The target was a DUF6973 domain-containing protein from Aquimarina.

Target sequence: MNIWRVIKGLAFKELRRLALLFIRHPLKIYPTFRATKETIAICDRLYDKVHHGHGPANAFRHALWNALIARHAYAITGNAEAAASWVKQFTDLHEELSPNNAIEKAMDLHNNRIGRELFLMNPENSTAAIMELIRSQVAEAVLISKQQDIKKYPNQLICIE

Starting nanobody, numbered sequentially along the chain: QVQLVETGGGLVQAGGSLRLSCAASGNTKYILERGWYRQAPGKQRELVAAIRIDGETDYADSVQGRFTISRDNAKNAVYLQMNSLTPEDTAVYFCNAQRYSGKRLTRQDDYWGQGTQVTVSS

Here is the predicted structure of the unmutated complex.
């Protein structure tokens, strides 16, 4: 995710919401930025530009993004539940502000949750361990065509392409 | 092992409210989901509400907007606030906890409470 592209597309009211979220959580600024850069770099290396679509590579990016933000926030604060709670607030806001349609947003929110839960299951995992865990989950990703089918796969990554 | 103890059931008039509590004790590591199920006489046990480790909630359609699941991690407890009760809500309510393995989100064990009776009179 390129933060400059998101910022350029936002109205003032939407930018205020993002700013207020970080003002309330100043210790989360650096870990969120660092994790976002890492996620993009990893995804570019593994998938080139394919991860910007809606297939398994996109599912990988969303899960990794959430897990890495939580991991880096945890490294600073020492509180895994607070780290996951922060990630949920931040990535939910990101999805709310995105131009995606309803099924795309539901897919992304679902995959975001999987990433947060994988972090919560073992908060001490290294970045490399988290990446490999999510790669194994992508191998089992499920293709869906209807939003209501997402609930059938609560513990698997999902894609629409 | 995890032990789950429900409290808060009872008799209430239609339109009333009850709050159920479920305290967990024992090894609660890797509990991914906590929830409430109910079983009326002659019917199958059904999900009422669930809360996942990351805070996401899910509700049965029949209780959406009337019931609220919440948790207190410090007390290892989950709660079900039940408002606008109707006789159709009469059932034994069971607390559930689901333990998962660390690497594949593979469900390992389910734990159940003994159940608490909720009776809604018309």
């Amino acid at each position: 995710m390129n933060i400059w592209r998101v910022i350029k597309g936002l109205a003032f009211k939407e930018l205020r919401r993002l700013a207020l979220l970080f003002i309330r959580h100043p210790l989360k600024i650096y870990p969120t930025f660092r994790a976002t850069k890492e996620t993009i770099a990893i995804c570019d290396r593994l998938y080139d530009k394919v991860h910007h679509g809606h297939g398994p590579a996109n599912a990988f990016r969303h899960a990794l993004w959430n897990a890495l933000i939580a991991r880096h926030a945890y490294a600073i604060t020492g509180n895994a539940e607070a780290a996951a709670s922060w990630v949920k607030q931040f990535t939910d806001l990101h999805e709310e502000l995105s131009p995606n349609n309803a099924i795309e947003k539901a897919m992304d929110l679902h995959n975001n949750r999987i990433g947060r839960e994988l972090f919560l299951m073992n908060p001490e995992n290294s970045t490399a361990a988290i990446m490999e865990l999510i790669r194994s989950q992508v191998a089992e990703a499920v293709l869906i065509s209807k939003q209501q089918d997402i609930k059938k796969y609560p513990n698997q990554l999902i894609c629409i392409e | 092992q995890v032990q789950l103890v429900e409290t808060g059931g009872g008799l209430v008039q239609a339109g009333g409210s009850l709050r159920l509590s479920c305290a967990a004790s024992g090894n609660t590591k890797y509990i991914l989901e906590r929830g409430w199920y109910r079983q009326a006489p002659g019917k199958q046990r059904e999900l009422v509400a669930a809360i996942r480790i990351d805070g996401e909630t899910d509700y049965a359609d029949s209780v959406q907007g009337r019931f609220t699941i919440s948790r207190d991690n410090a007390k290892n407890a989950v709660y079900l606030q039940m408002n606008s009760l109707t006789p159709e809500d009469t059932a034994v309510y069971f607390c559930n906890a689901q333990r998962y393995s660390g690497k594949r989100l593979t469900r390992q064990d389910d734990y159940w409470g003994q159940g608490t009776q909720v009776t809604v009179s018309s």

All structures and effects on binding here were computed, not measured, and may be mistaken.

We began with two substitutions in the nanobody, arginine 52 to glutamine and arginine 104 to leucine. Arg52, in CDR2, formed a salt bridge with the target's Glu117, hydrogen-bonded to Asn155 and lay against the similarly charged Arg113. Arg104, in CDR3, paired with the target's Glu140. The combination was expected to hurt binding. The variant could not be placed reliably on the target, perhaps because both charge pairs were gone.

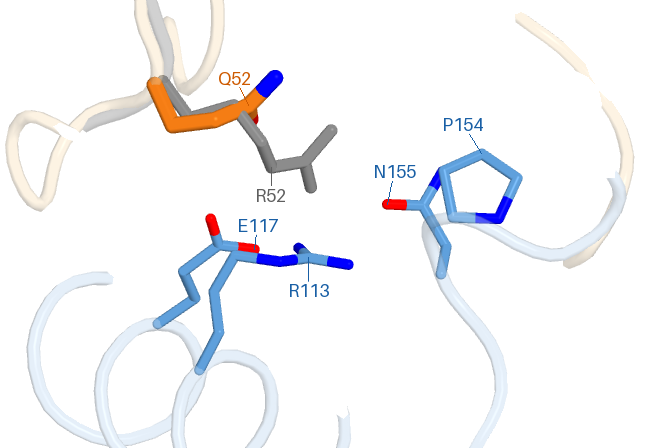
Arginine 52 to glutamine, overlaid on the earlier pose near target Arg113, Glu117 and Asn155, with the old side chain gray, the new one orange and target residues blue. These views use one predicted model apiece and draw its polar contacts as dashes; the text counts only contacts that most of the models share.

Round two combined arginine 52 to glutamine with isoleucine 53 to glutamate. Ile53 had rested against the target's Glu117 and Leu120. This pair was also expected to hurt, and no dependable binding position emerged. Trading a positive charge for a negative one beside Glu117 plausibly caused repulsion.

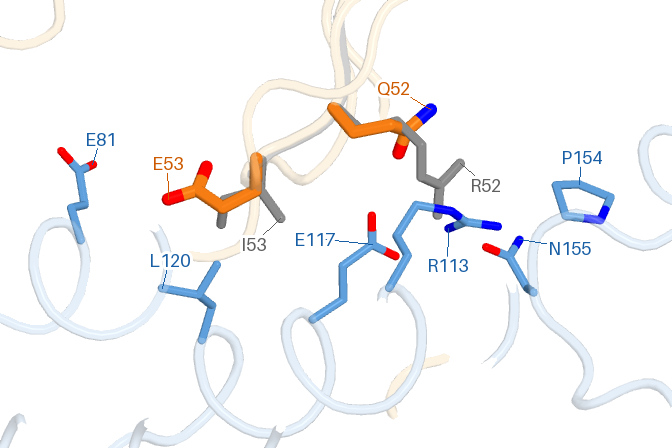
Arginine 52 to glutamine and isoleucine 53 to glutamate, overlaid on the earlier pose near target Arg113, Glu117 and Leu120.

Next came arginine 52 to tyrosine with aspartate 58 to glycine, at a CDR2 position that only grazed the target's Lys151. The prediction was that they would hurt, and the complex was too uncertain to read. Tyrosine could not supply the salt bridge to Glu117, though the glycine may have contributed too.

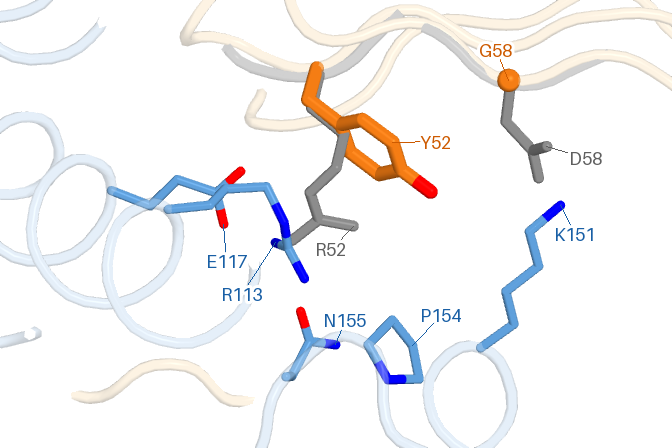
Arginine 52 to tyrosine and aspartate 58 to glycine, overlaid on the earlier pose near target Glu117, Lys151 and Asn155.

Round four made a single substitution, arginine 52 to lysine, at the residue linking the target's Glu117 and Asn155. Even this was expected to hurt, again leaving the placement unresolved. Positive charge alone seemed insufficient. Arginine's longer reach and flat guanidinium group, which can donate hydrogen bonds in several directions, probably let it serve both partners at once.

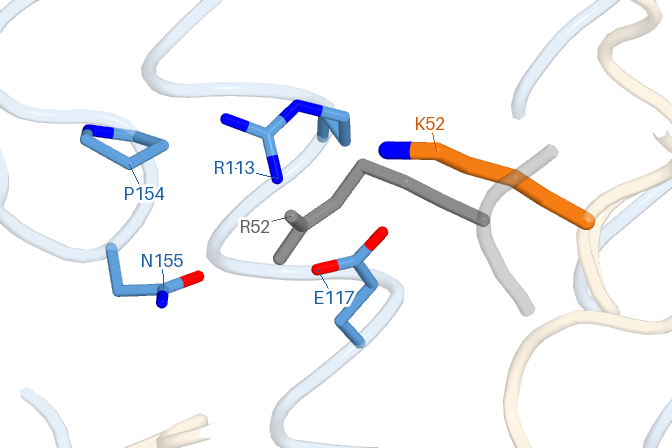
Arginine 52 to lysine near target Arg113, Glu117, Pro154 and Asn155.

In CDR1, we then looked at leucine 32 to tyrosine. The leucine had leaned on the target's Glu117. Binding was expected to stay about the same. Tyr32 lay against the target's Met121 and hydrogen-bonded to its backbone, apparently an even exchange, so the starting design remained the current lead.

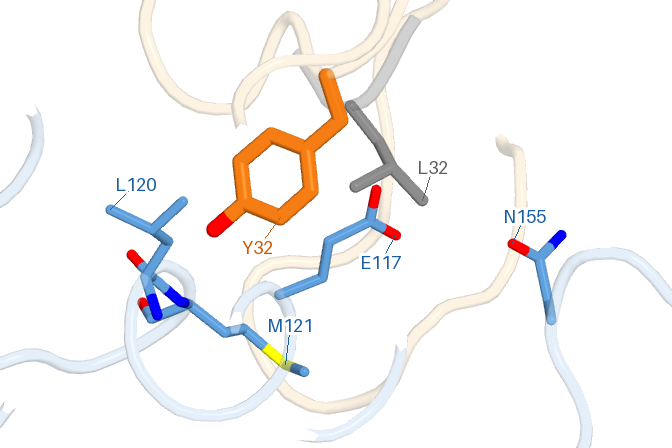
Leucine 32 to tyrosine near target Glu117, Leu120 and Met121.

Round six was aspartate 58 to isoleucine, where the aspartate had just brushed the target's Lys151. This was expected to help, and the variant became the current lead. Ile58 made no lasting contact with the target, and the nanobody's Arg52 no longer pressed against Arg113, although the two charges stayed close. The contacts offered no clear explanation for the gain.

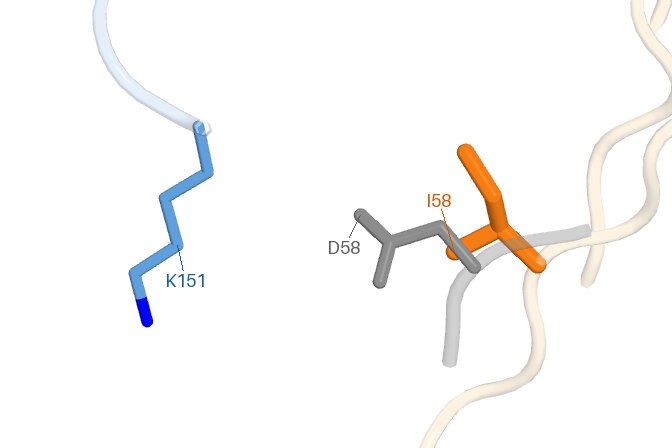
Aspartate 58 to isoleucine near target Lys151.

On that background, arginine 52 to glutamine was paired with leucine 105 to glycine. Arg52 still held the target's Glu117 and Asn155, while Leu105, in CDR3, nestled against Ile114, Leu118, Met121 and Asn155. The pair was expected to hurt badly, and it yielded no trustworthy complex. Removing a salt bridge and a hydrophobic contact together probably left too little to hold the loops in place.

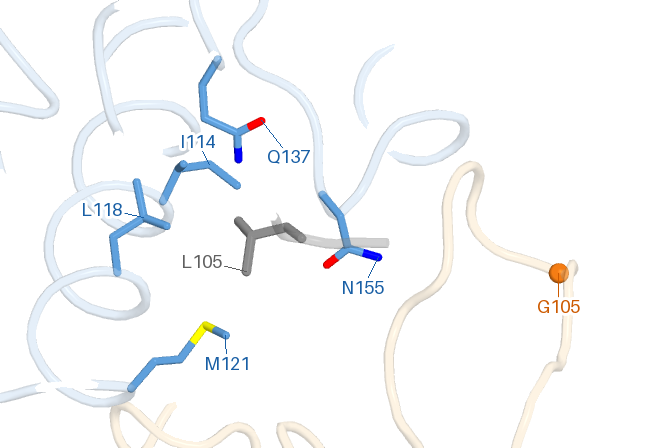
Leucine 105 to glycine, overlaid on the earlier pose near target Ile114, Leu118, Met121 and Asn155.

Round eight joined arginine 52 to glutamine with glutamate 56 to aspartate. In the current lead, Glu56 lay along the target's Arg113. A large loss of binding was predicted, with no settled orientation on the target. Shortening the acid may have mattered, but the shared feature of all the unresolved variants so far was the loss of Arg52.

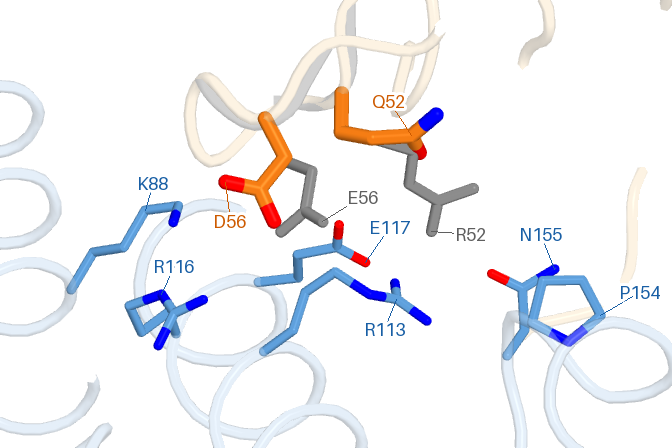
Arginine 52 to glutamine and glutamate 56 to aspartate, overlaid on the earlier pose near target Lys88, Arg113, Arg116 and Glu117.

Back in CDR1, tyrosine 30 to histidine replaced a ring that sat against the target's Met121. It was expected to make little difference and was not kept. His30 preserved that contact and hydrogen-bonded to the Met121 backbone, and the backbone of the nanobody's Gly102 bonded to the target's Asn122. Meanwhile, Leu32 and Leu105 of the nanobody slipped off Met121, so gains and losses may have cancelled.

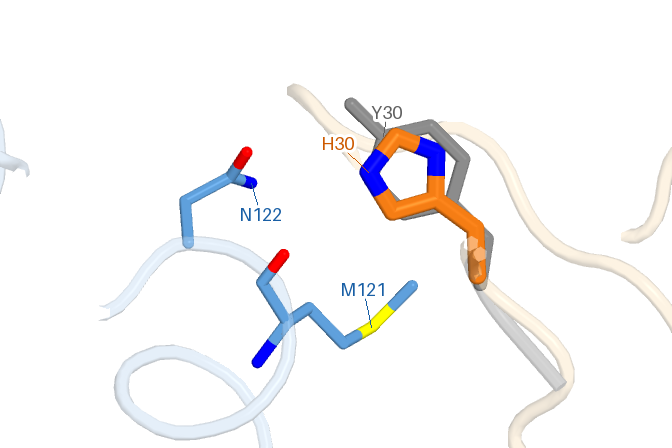
Tyrosine 30 to histidine near target Met121 and Asn122.

Round ten was aspartate 54 to lysine in CDR2. Asp54 formed a salt bridge with the target's Arg116 and touched both Arg113 and the similarly charged Glu117. The reversal was expected to hurt severely, and the nanobody's position became uncertain. Lysine might have suited Glu117, but it would have faced two arginines, which probably mattered more.

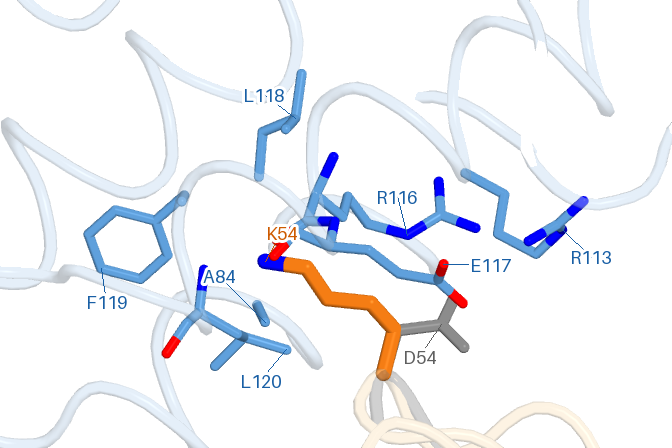
Aspartate 54 to lysine, overlaid on the earlier pose near target Arg113, Arg116 and Glu117.

Then came arginine 104 to tyrosine, by itself, at the CDR3 residue that paired with the target's Glu140. This substitution was expected to help greatly, and it gave us a new current lead. Tyr104 lay across the target's Ser136, Ala139 and Glu140. Its neighbour Lys103 gained contact with Ser136 and a backbone hydrogen bond to Gln137, while the nanobody's Tyr100 moved from Asn155 toward Met121. A broad ring seemed to seat the loop on this helix better than a flexible, probably exposed salt bridge had.

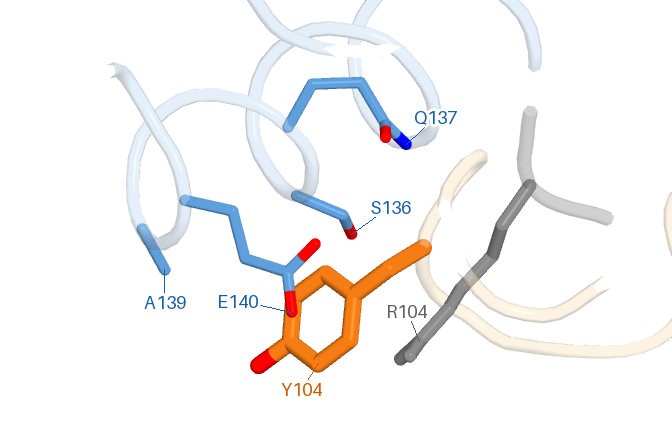
Arginine 104 to tyrosine near target Ser136, Gln137, Ala139 and Glu140.

Round twelve combined tyrosine 100 to arginine with leucine 105 to glycine. Tyr100 now touched the target's Met121 and Leu133. Leu105 touched Leu118, Gln137 and Asn155, and its backbone hydrogen-bonded to Gln137. Together, the substitutions were expected to hurt. Arg100 stayed on Met121 and bonded to Gln137 and the Asn155 backbone, but Gly105 hardly reached Gln137. Elsewhere, the nanobody's Glu56 and Arg71 gained salt bridges to Lys88 and Glu81, while its Asp54 drew back from Arg113 and Glu117. The added polar contacts apparently did not repay the lost packing, though neither substitution could be blamed alone.

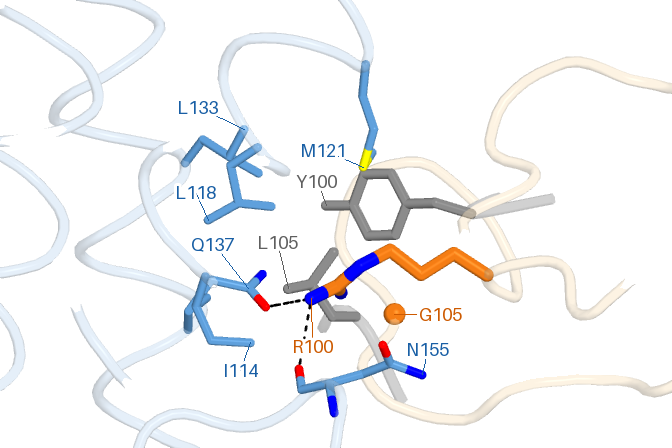
Tyrosine 100 to arginine and leucine 105 to glycine near target Leu118, Met121, Leu133, Gln137 and Asn155.

The next pair was aspartate 54 to glutamate and arginine 107 to glutamate. Asp54 still bridged to the target's Arg116 beside Arg113 and Glu117, whereas Arg107, in CDR3, had no consistent partner. These were expected to help, and both entered the current lead. Glu54 kept the salt bridge and rested against Arg116 and Leu120, though it remained near Glu117. Glu107 stayed clear of the target, and the nanobody's Lys29 gained contact with Asn122. The longer acid may have fitted better, but its effect could not be separated from the charge reversal at 107.

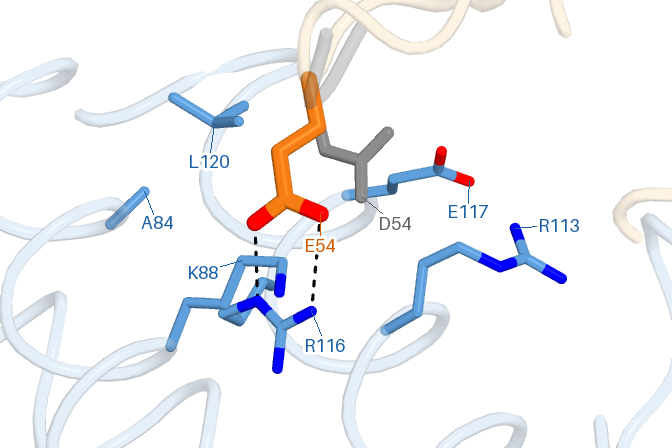
Aspartate 54 to glutamate near target Arg113, Arg116, Glu117 and Leu120.

Round fourteen was leucine 105 to glutamine. The leucine sat among the target's Leu118, Met121, Gln137 and Asn155, with its backbone bonded to Gln137. The predicted effect was to hurt binding considerably. Gln105 touched only the target's Leu133, and the losses spread: the nanobody's Tyr30 gave up its backbone bond with Met121, Tyr100 left Leu133, and Lys103 left Ser136. A polar amide probably suited this partly hydrophobic site poorly, unsettling the loops around it.

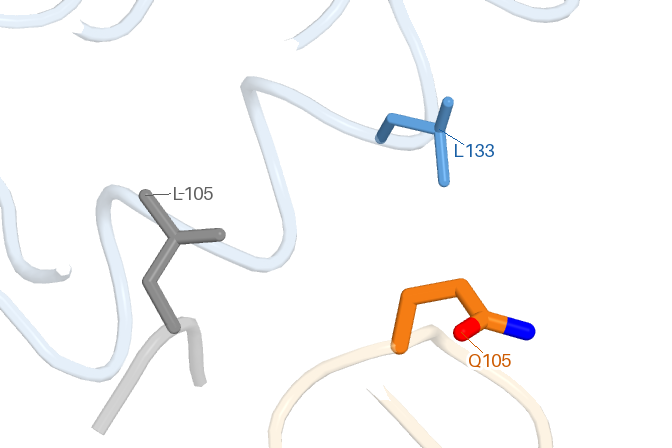
Leucine 105 to glutamine near target Leu133, with the earlier nanobody overlaid on the new pose.

We returned to CDR1 with leucine 32 to asparagine and glutamate 33 to asparagine. Leu32 touched the target's Glu117 and Met121, and Glu33 had no regular contact. The pair was expected to help, so it was carried into the current lead. Asn32 hydrogen-bonded to Glu117 while staying against Met121, and Asn33 found no partner. The nanobody's Arg52 gained a bond to the Pro154 backbone, although Tyr30 stopped packing against Met121 and Leu105 left Leu118 and Met121. A small hydrogen-bond donor plausibly suited Glu117 better than leucine or tyrosine had, but removing the charge at 33 may also have counted.

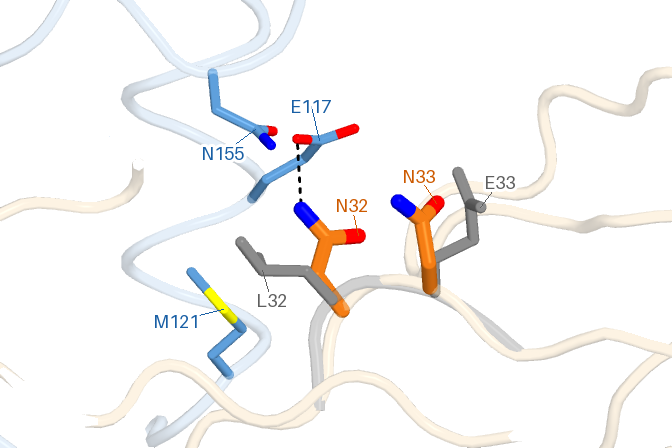
Leucine 32 to asparagine and glutamate 33 to asparagine near target Glu117, Met121 and Asn155.

Round sixteen tried leucine 105 to histidine. By now, Leu105 rested on the target's Gln137 and Asn155 and retained its backbone bond to Gln137. The substitution was expected to hurt and was set aside. His105 kept that bond but shifted to Leu133, while the nanobody's Tyr100 took up contacts with Leu118 and Asn155. Its Lys103 lost the bond to Gln137, Tyr104 left Glu140, and framework Asn73 stopped packing against Glu81. Like glutamine, histidine seemed unable to occupy leucine's place without rearranging CDR3.

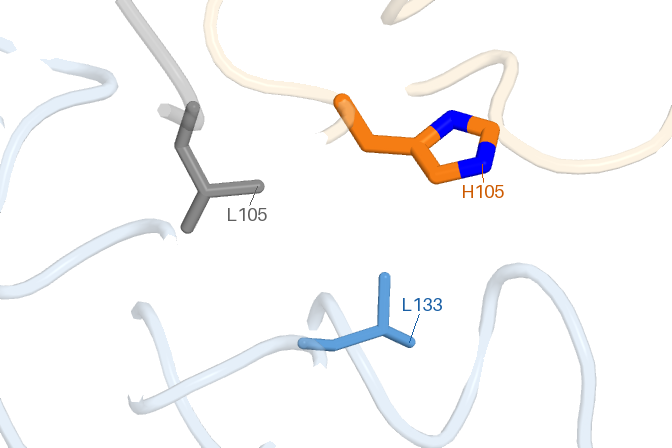
Leucine 105 to histidine near target Leu133, with the earlier nanobody overlaid on the new pose.

The best design overall came from round fifteen: QVQLVETGGGLVQAGGSLRLSCAASGNTKYINNRGWYRQAPGKQRELVAAIRIEGETIYADSVQGRFTISRDNAKNAVYLQMNSLTPEDTAVYFCNAQRYSGKYLTEQDDYWGQGTQVTVSS

It carried Asn32, Asn33, Glu54, Ile58, Tyr104 and Glu107. Its interface was modelled with confidence, and it was predicted to bind far better than the starting nanobody.

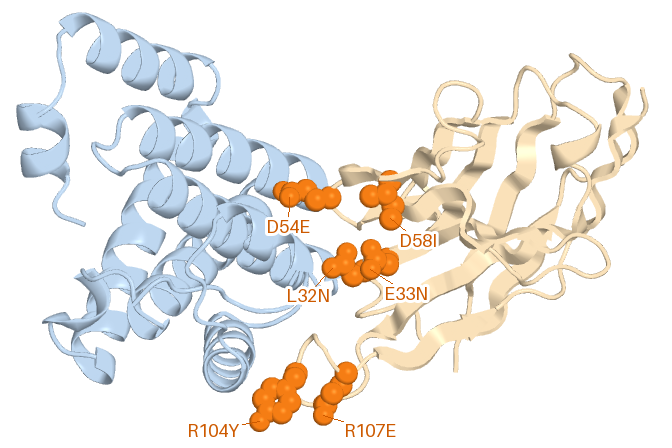
The whole final complex, with the target pale blue, the nanobody pale orange and side chains that differ from the start as orange spheres.

So what did this target want? In CDR2, the predictions favored arginine at 52, reaching the target's Glu117, Asn155 and Pro154 backbone, and an acid at 54 facing Arg116. Between them, Ile53 covered the target's Leu120 and Met121. In CDR1, they favored a design with a small polar residue at 32 bonding to Glu117, while the nanobody's Tyr30 bonded to Met121, Asn122 and Asn125.

In CDR3, they favored tyrosine at 104, lying on the target's Ser136 to Glu140 stretch, and leucine at 105, beside Gln137 and Asn155. Backbone bonds from this loop to Gln137 and the nanobody's Thr106 bond to Glu140 completed that side. Isoleucine at 58 was also preferred, for reasons the contacts did not reveal.

The predictions argued against replacing Arg52, even with lysine, against a positive charge at 54, and against a polar side chain at 105. Glycine at 105 and an acid at 53 also looked unpromising, although both were tried only alongside other substitutions.